Target, a KaiC-like domain-containing protein from Archaeoglobus (possibly a single domain of it): MTHVLINGPPGTGKCKILEDVSKEFDNVVWVTTLSSAYFVRKRIGREDVWIIDTYTWGKKNSEDSRDIIVSNPLNLNEVSLAINKVLDGLDGSYLLIMNSISGLLIYHTYQRILHFLRALLVRVEKEKSNSIFTLVKDAHEKSVEVSISMFFPNIVETKEDGKVRIIKSSVPLDKSDFDSNEAKEIIKRMLKESL

Starting design, a minibinder of 86 residues: MSEEEEIEAKAEEIKKRLAEARKEKDKKKVQKMLDDIADAINKHQDEFDEEIEESLSITWKEIVDLHLSKKEAKKFVAKVAKKLAN

A model of the two together, with the target as the first chain:
Amino acid sequence: MTHVLINGPPGTGKCKILEDVSKEFDNVVWVTTLSSAYFVRKRIGREDVWIIDTYTWGKKNSEDSRDIIVSNPLNLNEVSLAINKVLDGLDGSYLLIMNSISGLLIYHTYQRILHFLRALLVRVEKEKSNSIFTLVKDAHEKSVEVSISMFFPNIVETKEDGKVRIIKSSVPLDKSDFDSNEAKEIIKRMLKESL
Amino acid sequence: MSEEEEIEAKAEEIKKRLAEARKEKDKKKVQKMLDDIADAINKHQDEFDEEIEESLSITWKEIVDLHLSKKEAKKFVAKVAKKLAN
Repeated sequence: MTHVLINGPPGTGKCKILEDVSKEFDNVVWVTTLSSAYFVRKRIGREDVWIIDTYTWGKKNSEDSRDIIVSNPLNLNEVSLAINKVLDGLDGSYLLIMNSISGLLIYHTYQRILHFLRALLVRVEKEKSNSIFTLVKDAHEKSVEVSISMFFPNIVETKEDGKVRIIKSSVPLDKSDFDSNEAKEIIKRMLKESL
Repeated sequence: MSEEEEIEAKAEEIKKRLAEARKEKDKKKVQKMLDDIADAINKHQDEFDEEIEESLSITWKEIVDLHLSKKEAKKFVAKVAKKLAN
């Protein structure tokens, strides 16, 4: 089990990496903070994913029984309860995706987000499972970015030129800069090396 | 006009409104502009992909933080978000 942070500016392919890597897992729980469950489900092309939507605010009826719409994401306890309810019902290991921490930072102080993240990561570790979180690079104070980064054994940075730099890795690497396809394979290795 | 071109045009219109809000000096007027822009972003929640939404929403928040103190920004964001939830 491990945790991966994908940090990068908007439009640098973070979402595509998540989509492609998620296909390697039977149990996927996808927390979306900057897009609706409808749009995420349309994009990922598989039905057997749980989606927790903190973006829509309960304004829409769910189109899938595995879409969990959080009514008030200003209350991080409601977000935690929605995630925990889904995880409680899973058999076996899973991949928890949060795209993006930055969406929650619009509404919450970073101290509340750090506490929330720590609780999630501890649970994922205890359940011998994996997670990927995303963050928008340079959208937040540097101290916030550093503080969040400290929770992750793996840090991947997507860049505007389409290249990916691996800042921190739980697996041995010969270099630090990769193209997108190489980076996806390295991330899959990071997640699989949890055993 | 293709669906993709329509979506990009909508996002570009919102980017222009964000640029105008960035330049505005009247704190009360900025808040009205940002409130209206948040409505526009929300209206397109099923059309904008994550990358468009990410760009627009982060820029929106940067402009909030540019014009408002941390305490004011927290209160304003909560008010806007609660309005959108209703």

In the starting model, helices 2, 3 and 4 of the binder face the target. Helix 2 lies against target S36, Y38, Y55, K59 and K60. Helix 3 crosses a mixed surface, where the target's nonpolar P10, L34, I106 and V136 are accompanied by its positively charged K14 and R43. Helix 4 meets target W57, L74 and Y107.

All structures and binding outcomes here are computational estimates, and none has been measured. Each trial makes one or more replacements in the parent sequence, meaning the best design so far, and is judged against it.

## Trial 1: Q45M/K61L

Q45M/K61L is predicted to be severely damaging. In the parent sequence, Q45 of helix 2 rests against target Y55, and K61 of helix 3 against target I106. Both replacements trade a polar tip for a nonpolar one, but the variant cannot be placed reliably on the target, so its contacts are unknown. Neither replacement can be blamed alone, and neither is kept.

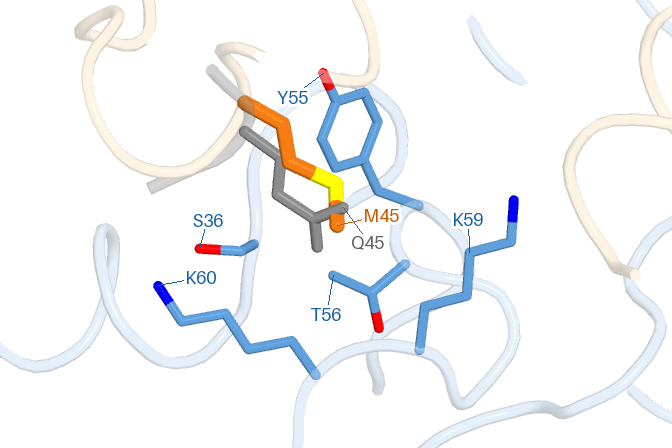
Q45M near target Y55, K59 and K60, with the old side chain in gray, the new one in orange and target residues in blue. Here and below, any dashes link polar atoms that lie close in one sampled model; only those that persist from model to model count as bonds in the text.

## Trial 2: E50L

With E50L, predicted binding is much weaker. Binder E50, in helix 3, forms a salt bridge with target R43 while touching target C15, S35 and F39. Leucine offers hydrocarbon surface but no charge to pair with arginine. That is a likely cause of the loss, although no dependable model of the complex emerges to confirm it. E50 stays.

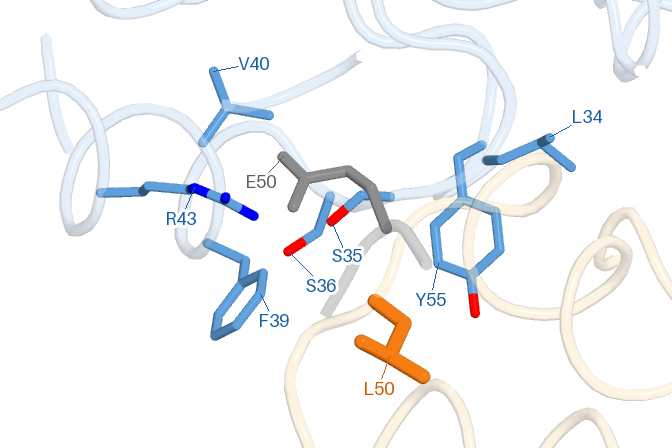
E50L, with the variant overlaid on the parent's pose, near target S35, F39 and R43.

## Trial 3: I58S/K61M

The pair I58S/K61M is computed to be highly unfavorable. These helix 3 residues originally contact target A139 and I106, respectively, and the variant's binding position is uncertain. Serine removes most of isoleucine's nonpolar bulk, while methionine keeps a long chain but drops lysine's charge. Either loss could matter, and the parent sequence is unchanged.

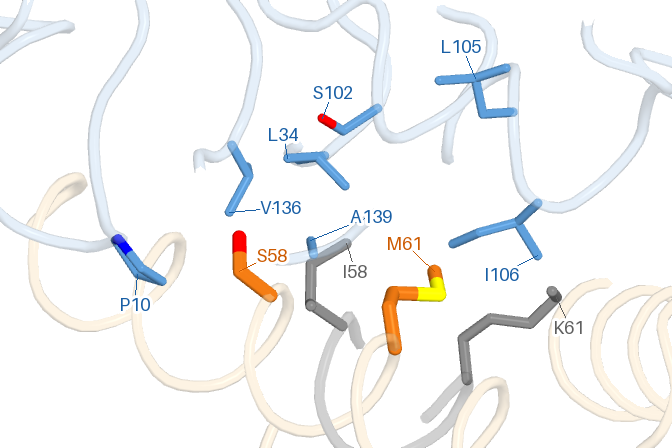
I58S/K61M among target S102, I106, V136 and A139.

## Trial 4: A81M

A81M weakens predicted binding. The small methyl group of binder A81, in helix 4, sits among target W57, L74 and Y107. Such hydrophobic neighbors suit methionine chemically, but there may be too little room for it. Crowding remains an inference, since the variant has no trustworthy bound structure. Alanine is retained.

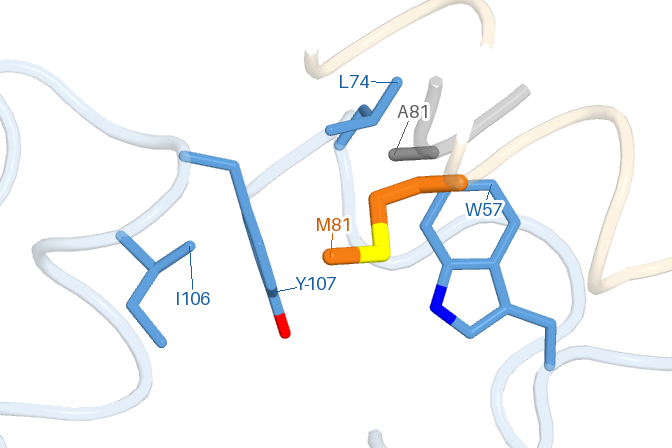
A81M beside target W57, L74 and Y107.

## Trial 5: D46E/E53I

D46E/E53I is predicted to be tolerated, with about the same result as the parent sequence. In helix 2, E46 preserves the salt bridge to target K60 but gives up aspartate's hydrogen bond to target S36 and its contact with Y38. In helix 3, I53 still touches target L34 and Y55, without glutamate's hydrogen bond to the tyrosine.

Binder E50 also exchanges contact with target F39 for a hydrogen bond to target N99. These shifts may offset each other or simply be minor. With no net gain, the pair is not carried forward.

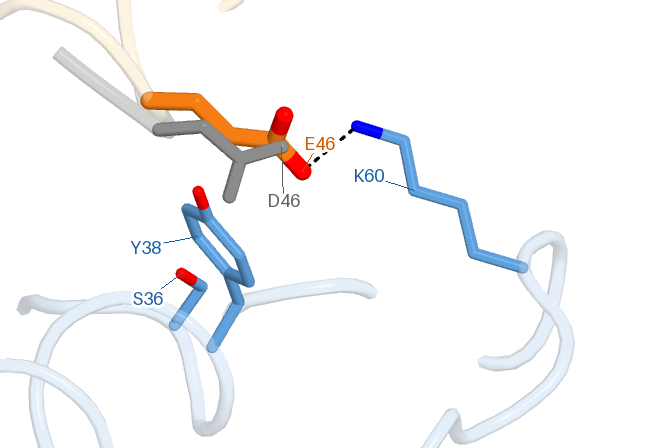
D46E next to target S36, Y38 and K60.

## Trial 6: A85L

A85L leaves predicted binding essentially unchanged. At this helix 4 position, alanine and leucine both lean on target W57, so the extra carbons find no new partner. Elsewhere, binder E50 loses touch with target F39, and binder I58 with target A139. Position 85 seems to accept added bulk without profiting from it, and A85 remains.

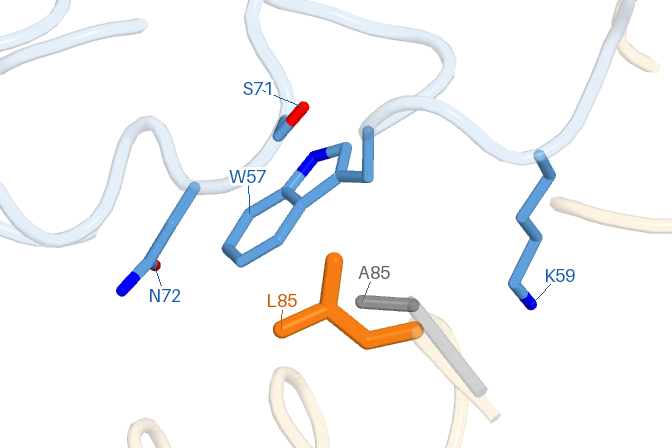
A85L near target W57 and K59.

## Trial 7: E53H/K82N

E53H/K82N is computed to be neutral. Like the glutamate before it, binder H53 lies against target Y55 and hydrogen bonds to it, though contact with target L34 is lost. In helix 4, K82 has no consistent partner and N82 only grazes target L74. The salt bridge from binder D46 to target K60 also disappears, suggesting that it is dispensable. The parent sequence stands.

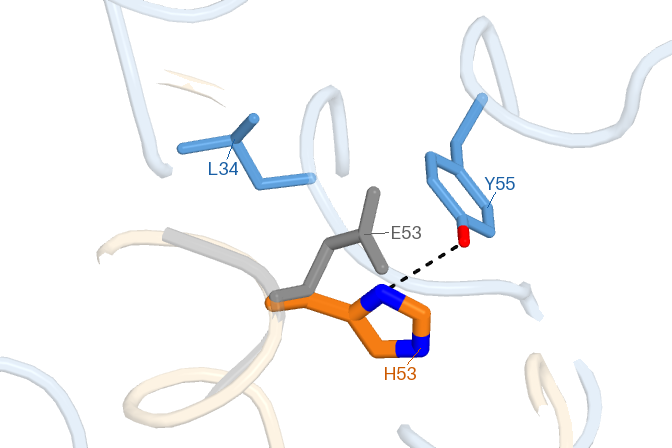
E53H alongside target L34 and Y55.

## Trial 8: D49K/K70G

Predicted binding is weaker for D49K/K70G. Binder D49, in the loop before helix 3, touches target F39, whereas K70 in helix 4 makes no lasting target contact. A lysine at 49 might be repelled by nearby target R43, and a flexible glycine at 70 might destabilize its helix. The variant has no reliable placement, and the two effects cannot be separated. Both replacements are dropped.

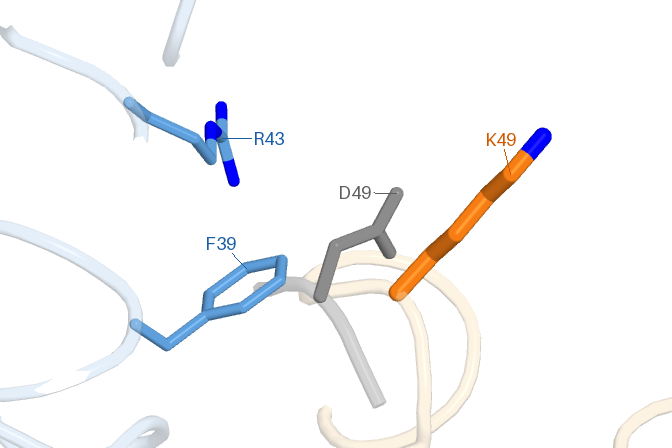
D49K near target F39 and R43.

## Trial 9: Q45F

Q45F is computed to be unfavorable. Binder Q45 lies against target Y55, and although aromatic rings can pack well together, they need suitable spacing and angles. Phenylalanine may be too rigid or too nonpolar for a spot bordered by target S36 and K60. The modelled complex is too uncertain to say which, and Q45 is kept.

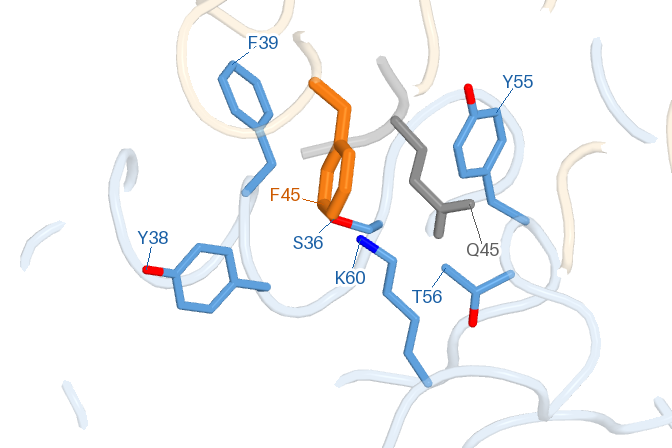
Q45F amid target S36, Y38, Y55 and K60.

## Trial 10: E51D/S57W

E51D/S57W is predicted to be advantageous. In helix 3, the small S57 only brushes target L34 and I106. The new binder W57, distinct from the target's own W57, packs against both of them and against target Y55, with which it also forms a hydrogen bond. Tryptophan suits such a patch because it combines a broad nonpolar face with a hydrogen bond donor.

Binder D51 keeps glutamate's charge and its contact with target G11. The tryptophan thus makes the visible difference in contacts, but the gain can be assigned only to the pair. Both enter the parent sequence.

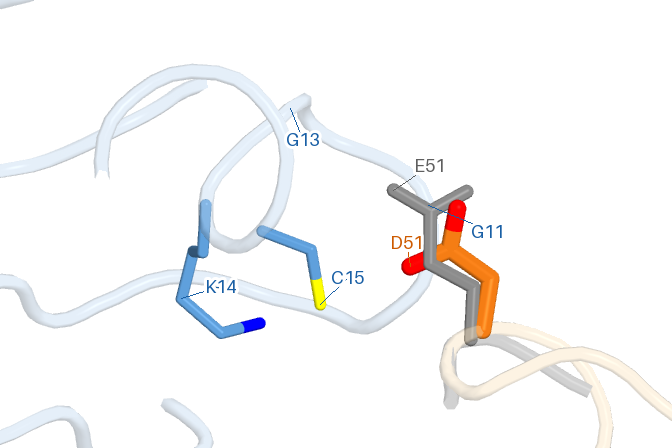
E51D beside target G11, K14 and C15.

## Trial 11: E53M

With E53M, predicted binding is stronger. Binder M53 stays against target Y55 but loses glutamate's hydrogen bond to it and the contact with target L34. Binder N42 now hydrogen bonds to that tyrosine, while binder D46 loses its salt bridge to target K60 and binder I58 its contact with target A139.

These contacts do not readily explain the gain. One possibility is that, with binder W57 now a helical turn away, an uncharged side chain is easier to shield from water. M53 is carried forward.

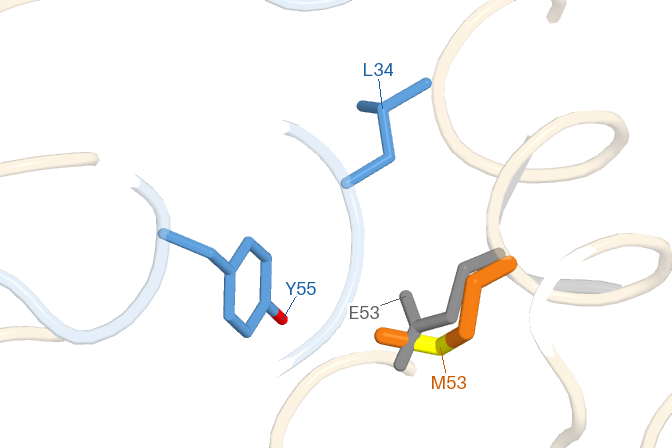
E53M with target L34 and Y55.

## Trial 12: D46W/W57F

D46W/W57F is predicted to be very damaging. Binder D46 touches target Y38, and W46 extends this to target S36 and N61. Binder F57 still meets target L34 and Y55 but cannot supply tryptophan's hydrogen bond, and binder E50 loses contact with target C15. The missing hydrogen bond, or a bulky ring in place of the acid at 46, could be responsible. Reaching more of the target is no guarantee of improvement, and the pair is discarded.

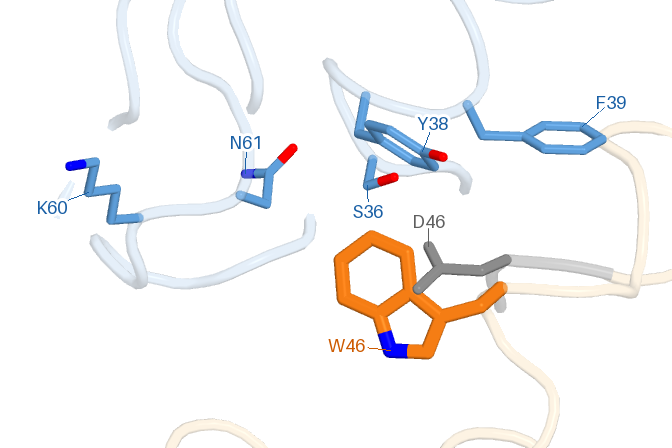
D46W near target S36, Y38, K60 and N61.

## Trial 13: E54Y/K61Y

For E54Y/K61Y, predicted binding is far weaker. Binder E54, in helix 3, nestles among target P10, L34 and V136 and forms a salt bridge with target K14, while binder K61 lies along target I106. Tyrosines remove both charges and add rigid bulk, and no convincing bound arrangement results. Losing the salt bridge is a plausible cause, but the replacement at 61 may contribute. Neither is adopted.

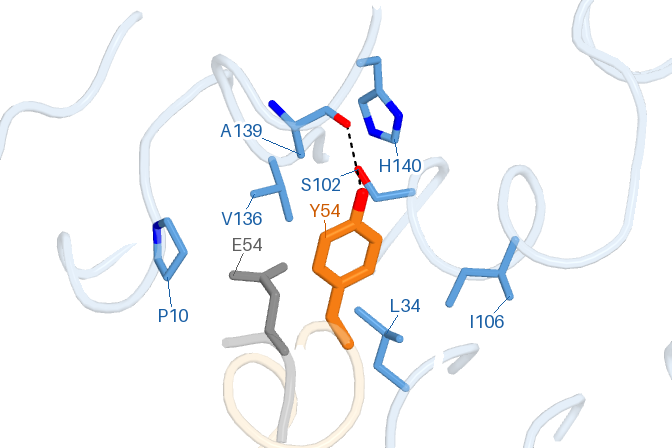
E54Y among target P10, L34 and V136.

## Trial 14: E50F/K61L

E50F/K61L is computed to be strongly unfavorable. In the current parent sequence, E50 touches target C15, F39 and V40 and pairs with target R43, and K61 still meets target I106. The variant's contacts cannot be established. The result agrees with E50L in suggesting that nonpolar packing cannot substitute for the charge at 50, though K61L clouds the comparison. The parent sequence keeps both residues.

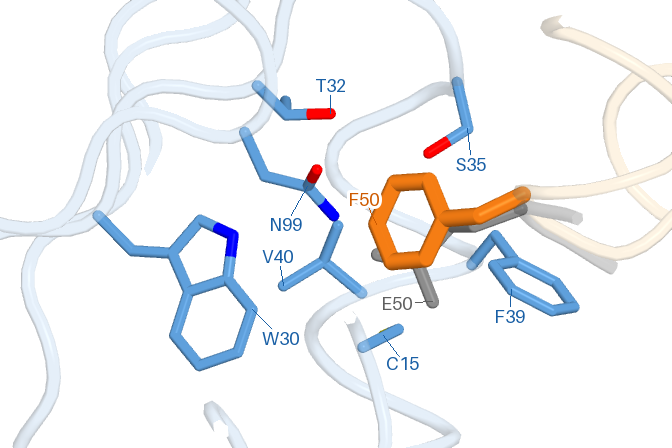
E50F surrounded by target C15, F39, V40 and N99.

## Trial 15: S55E/E62Q

S55E/E62Q is computed to be favorable. In helix 3, E55 rests on target P10 as serine does. Binder E62 makes only glancing contact with target A139, and Q62 is similarly marginal beside target D138 and A139. Elsewhere, binder E50 gains a hydrogen bond to target N99, and binder I58 regains target A139.

The local contacts explain little. Glutamate favors a helix more than serine does, and a neutral residue at 62 may ease repulsion from target D138, but neither effect is isolated. Both replacements join the parent sequence.

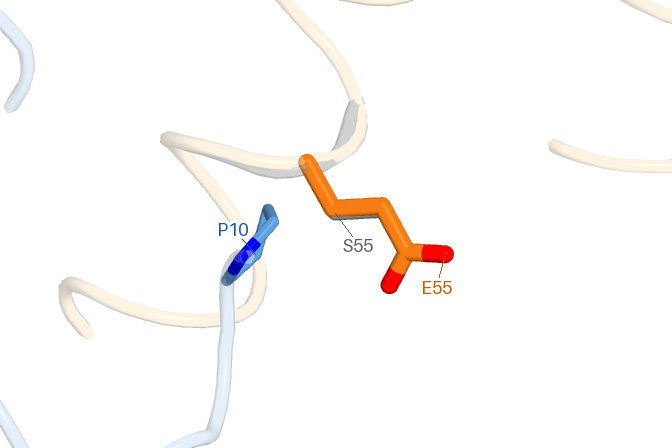
S55E next to target P10.

## Trial 16: D49P/A81L

D49P/A81L is predicted to be damaging. Binder P49 maintains the loop's contact with target F39, and L81 reaches target Y107 as well as target W57, alanine's partner. Binder E50 picks up target F39 but loses its hydrogen bond to target N99, and binder E54 parts from target P10. A stiffer loop or a bulkier residue at 81 could shift the binder, the latter in line with A81M. The pair is set aside.

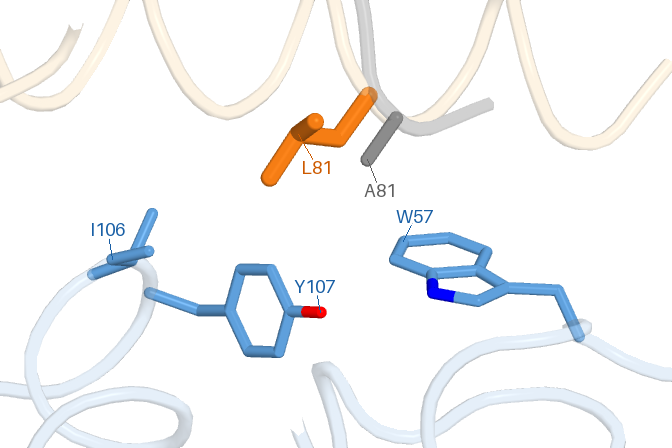
A81L beside target W57, I106 and Y107.

## Trial 17: Q45F/D46N

Q45F/D46N gives weaker predicted binding. In the parent sequence, Q45 touches target Y55 and now hydrogen bonds to target K60, with which D46 again forms a salt bridge. Binder F45 contacts target S36 instead, and N46 retains only the packing against target Y38. Binder E50 also loses its hydrogen bond to target N99. The lost polar contacts may account for the decline, but Q45F is unfavorable alone in trial 9, so the role of D46N is unclear. Neither is kept.

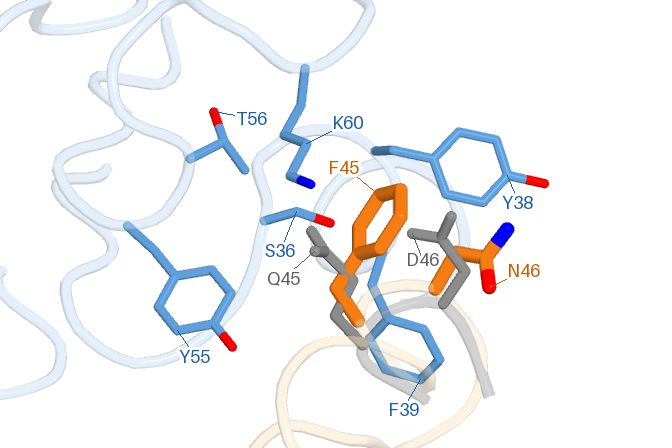
Q45F/D46N near target S36, Y38, Y55 and K60.

## The final design and what the target wants

The best design overall carries E51D/E53M/S55E/S57W/E62Q. Its predicted binding is much stronger than that of the starting design, and its interface is modelled with confidence.

Final sequence: MSEEEEIEAKAEEIKKRLAEARKEKDKKKVQKMLDDIADAINKHQDEFDEDIMEELWITWKQIVDLHLSKKEAKKFVAKVAKKLAN

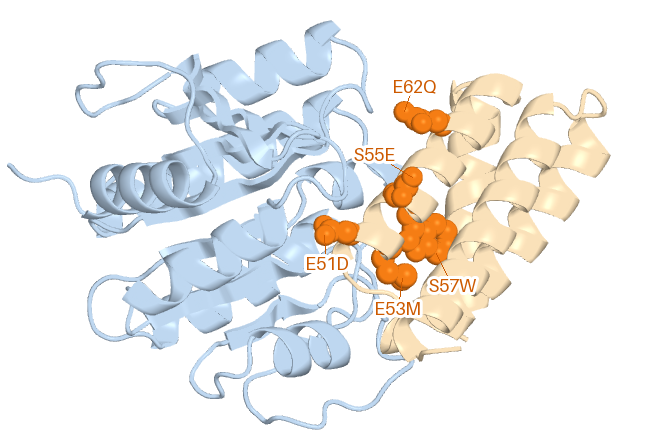
The whole final complex, with the target in pale blue, the binder in pale orange and side chains that differ from the start as orange spheres.

The predictions favor a helix 3 that combines acidic anchors with nonpolar packing. Glutamates at binder positions 50 and 54 pair with target R43 and K14, with the more direct evidence for E50. Tryptophan at 57 covers target L34 and Y55 and hydrogen bonds to the latter, methionine at 53 sits against the same tyrosine, and isoleucine at 58 meets target S102, V136 and A139. Of the retained replacements, only E53M is tested alone, so E51D/S57W and S55E/E62Q are supported as pairs.

On the flanking helices, the models favor a polar glutamine at binder position 45, an acid at 46 near target K60, although that salt bridge appears optional, and a small alanine at 81 against target W57. Position 85 accepts alanine or leucine.

The predictions argue against leucine or phenylalanine at binder position 50, methionine or phenylalanine at 45, and added bulk at 81. They also suggest leaving binder D49, E54, W57, I58 and K61 in place, with the caution that each is replaced only alongside another residue.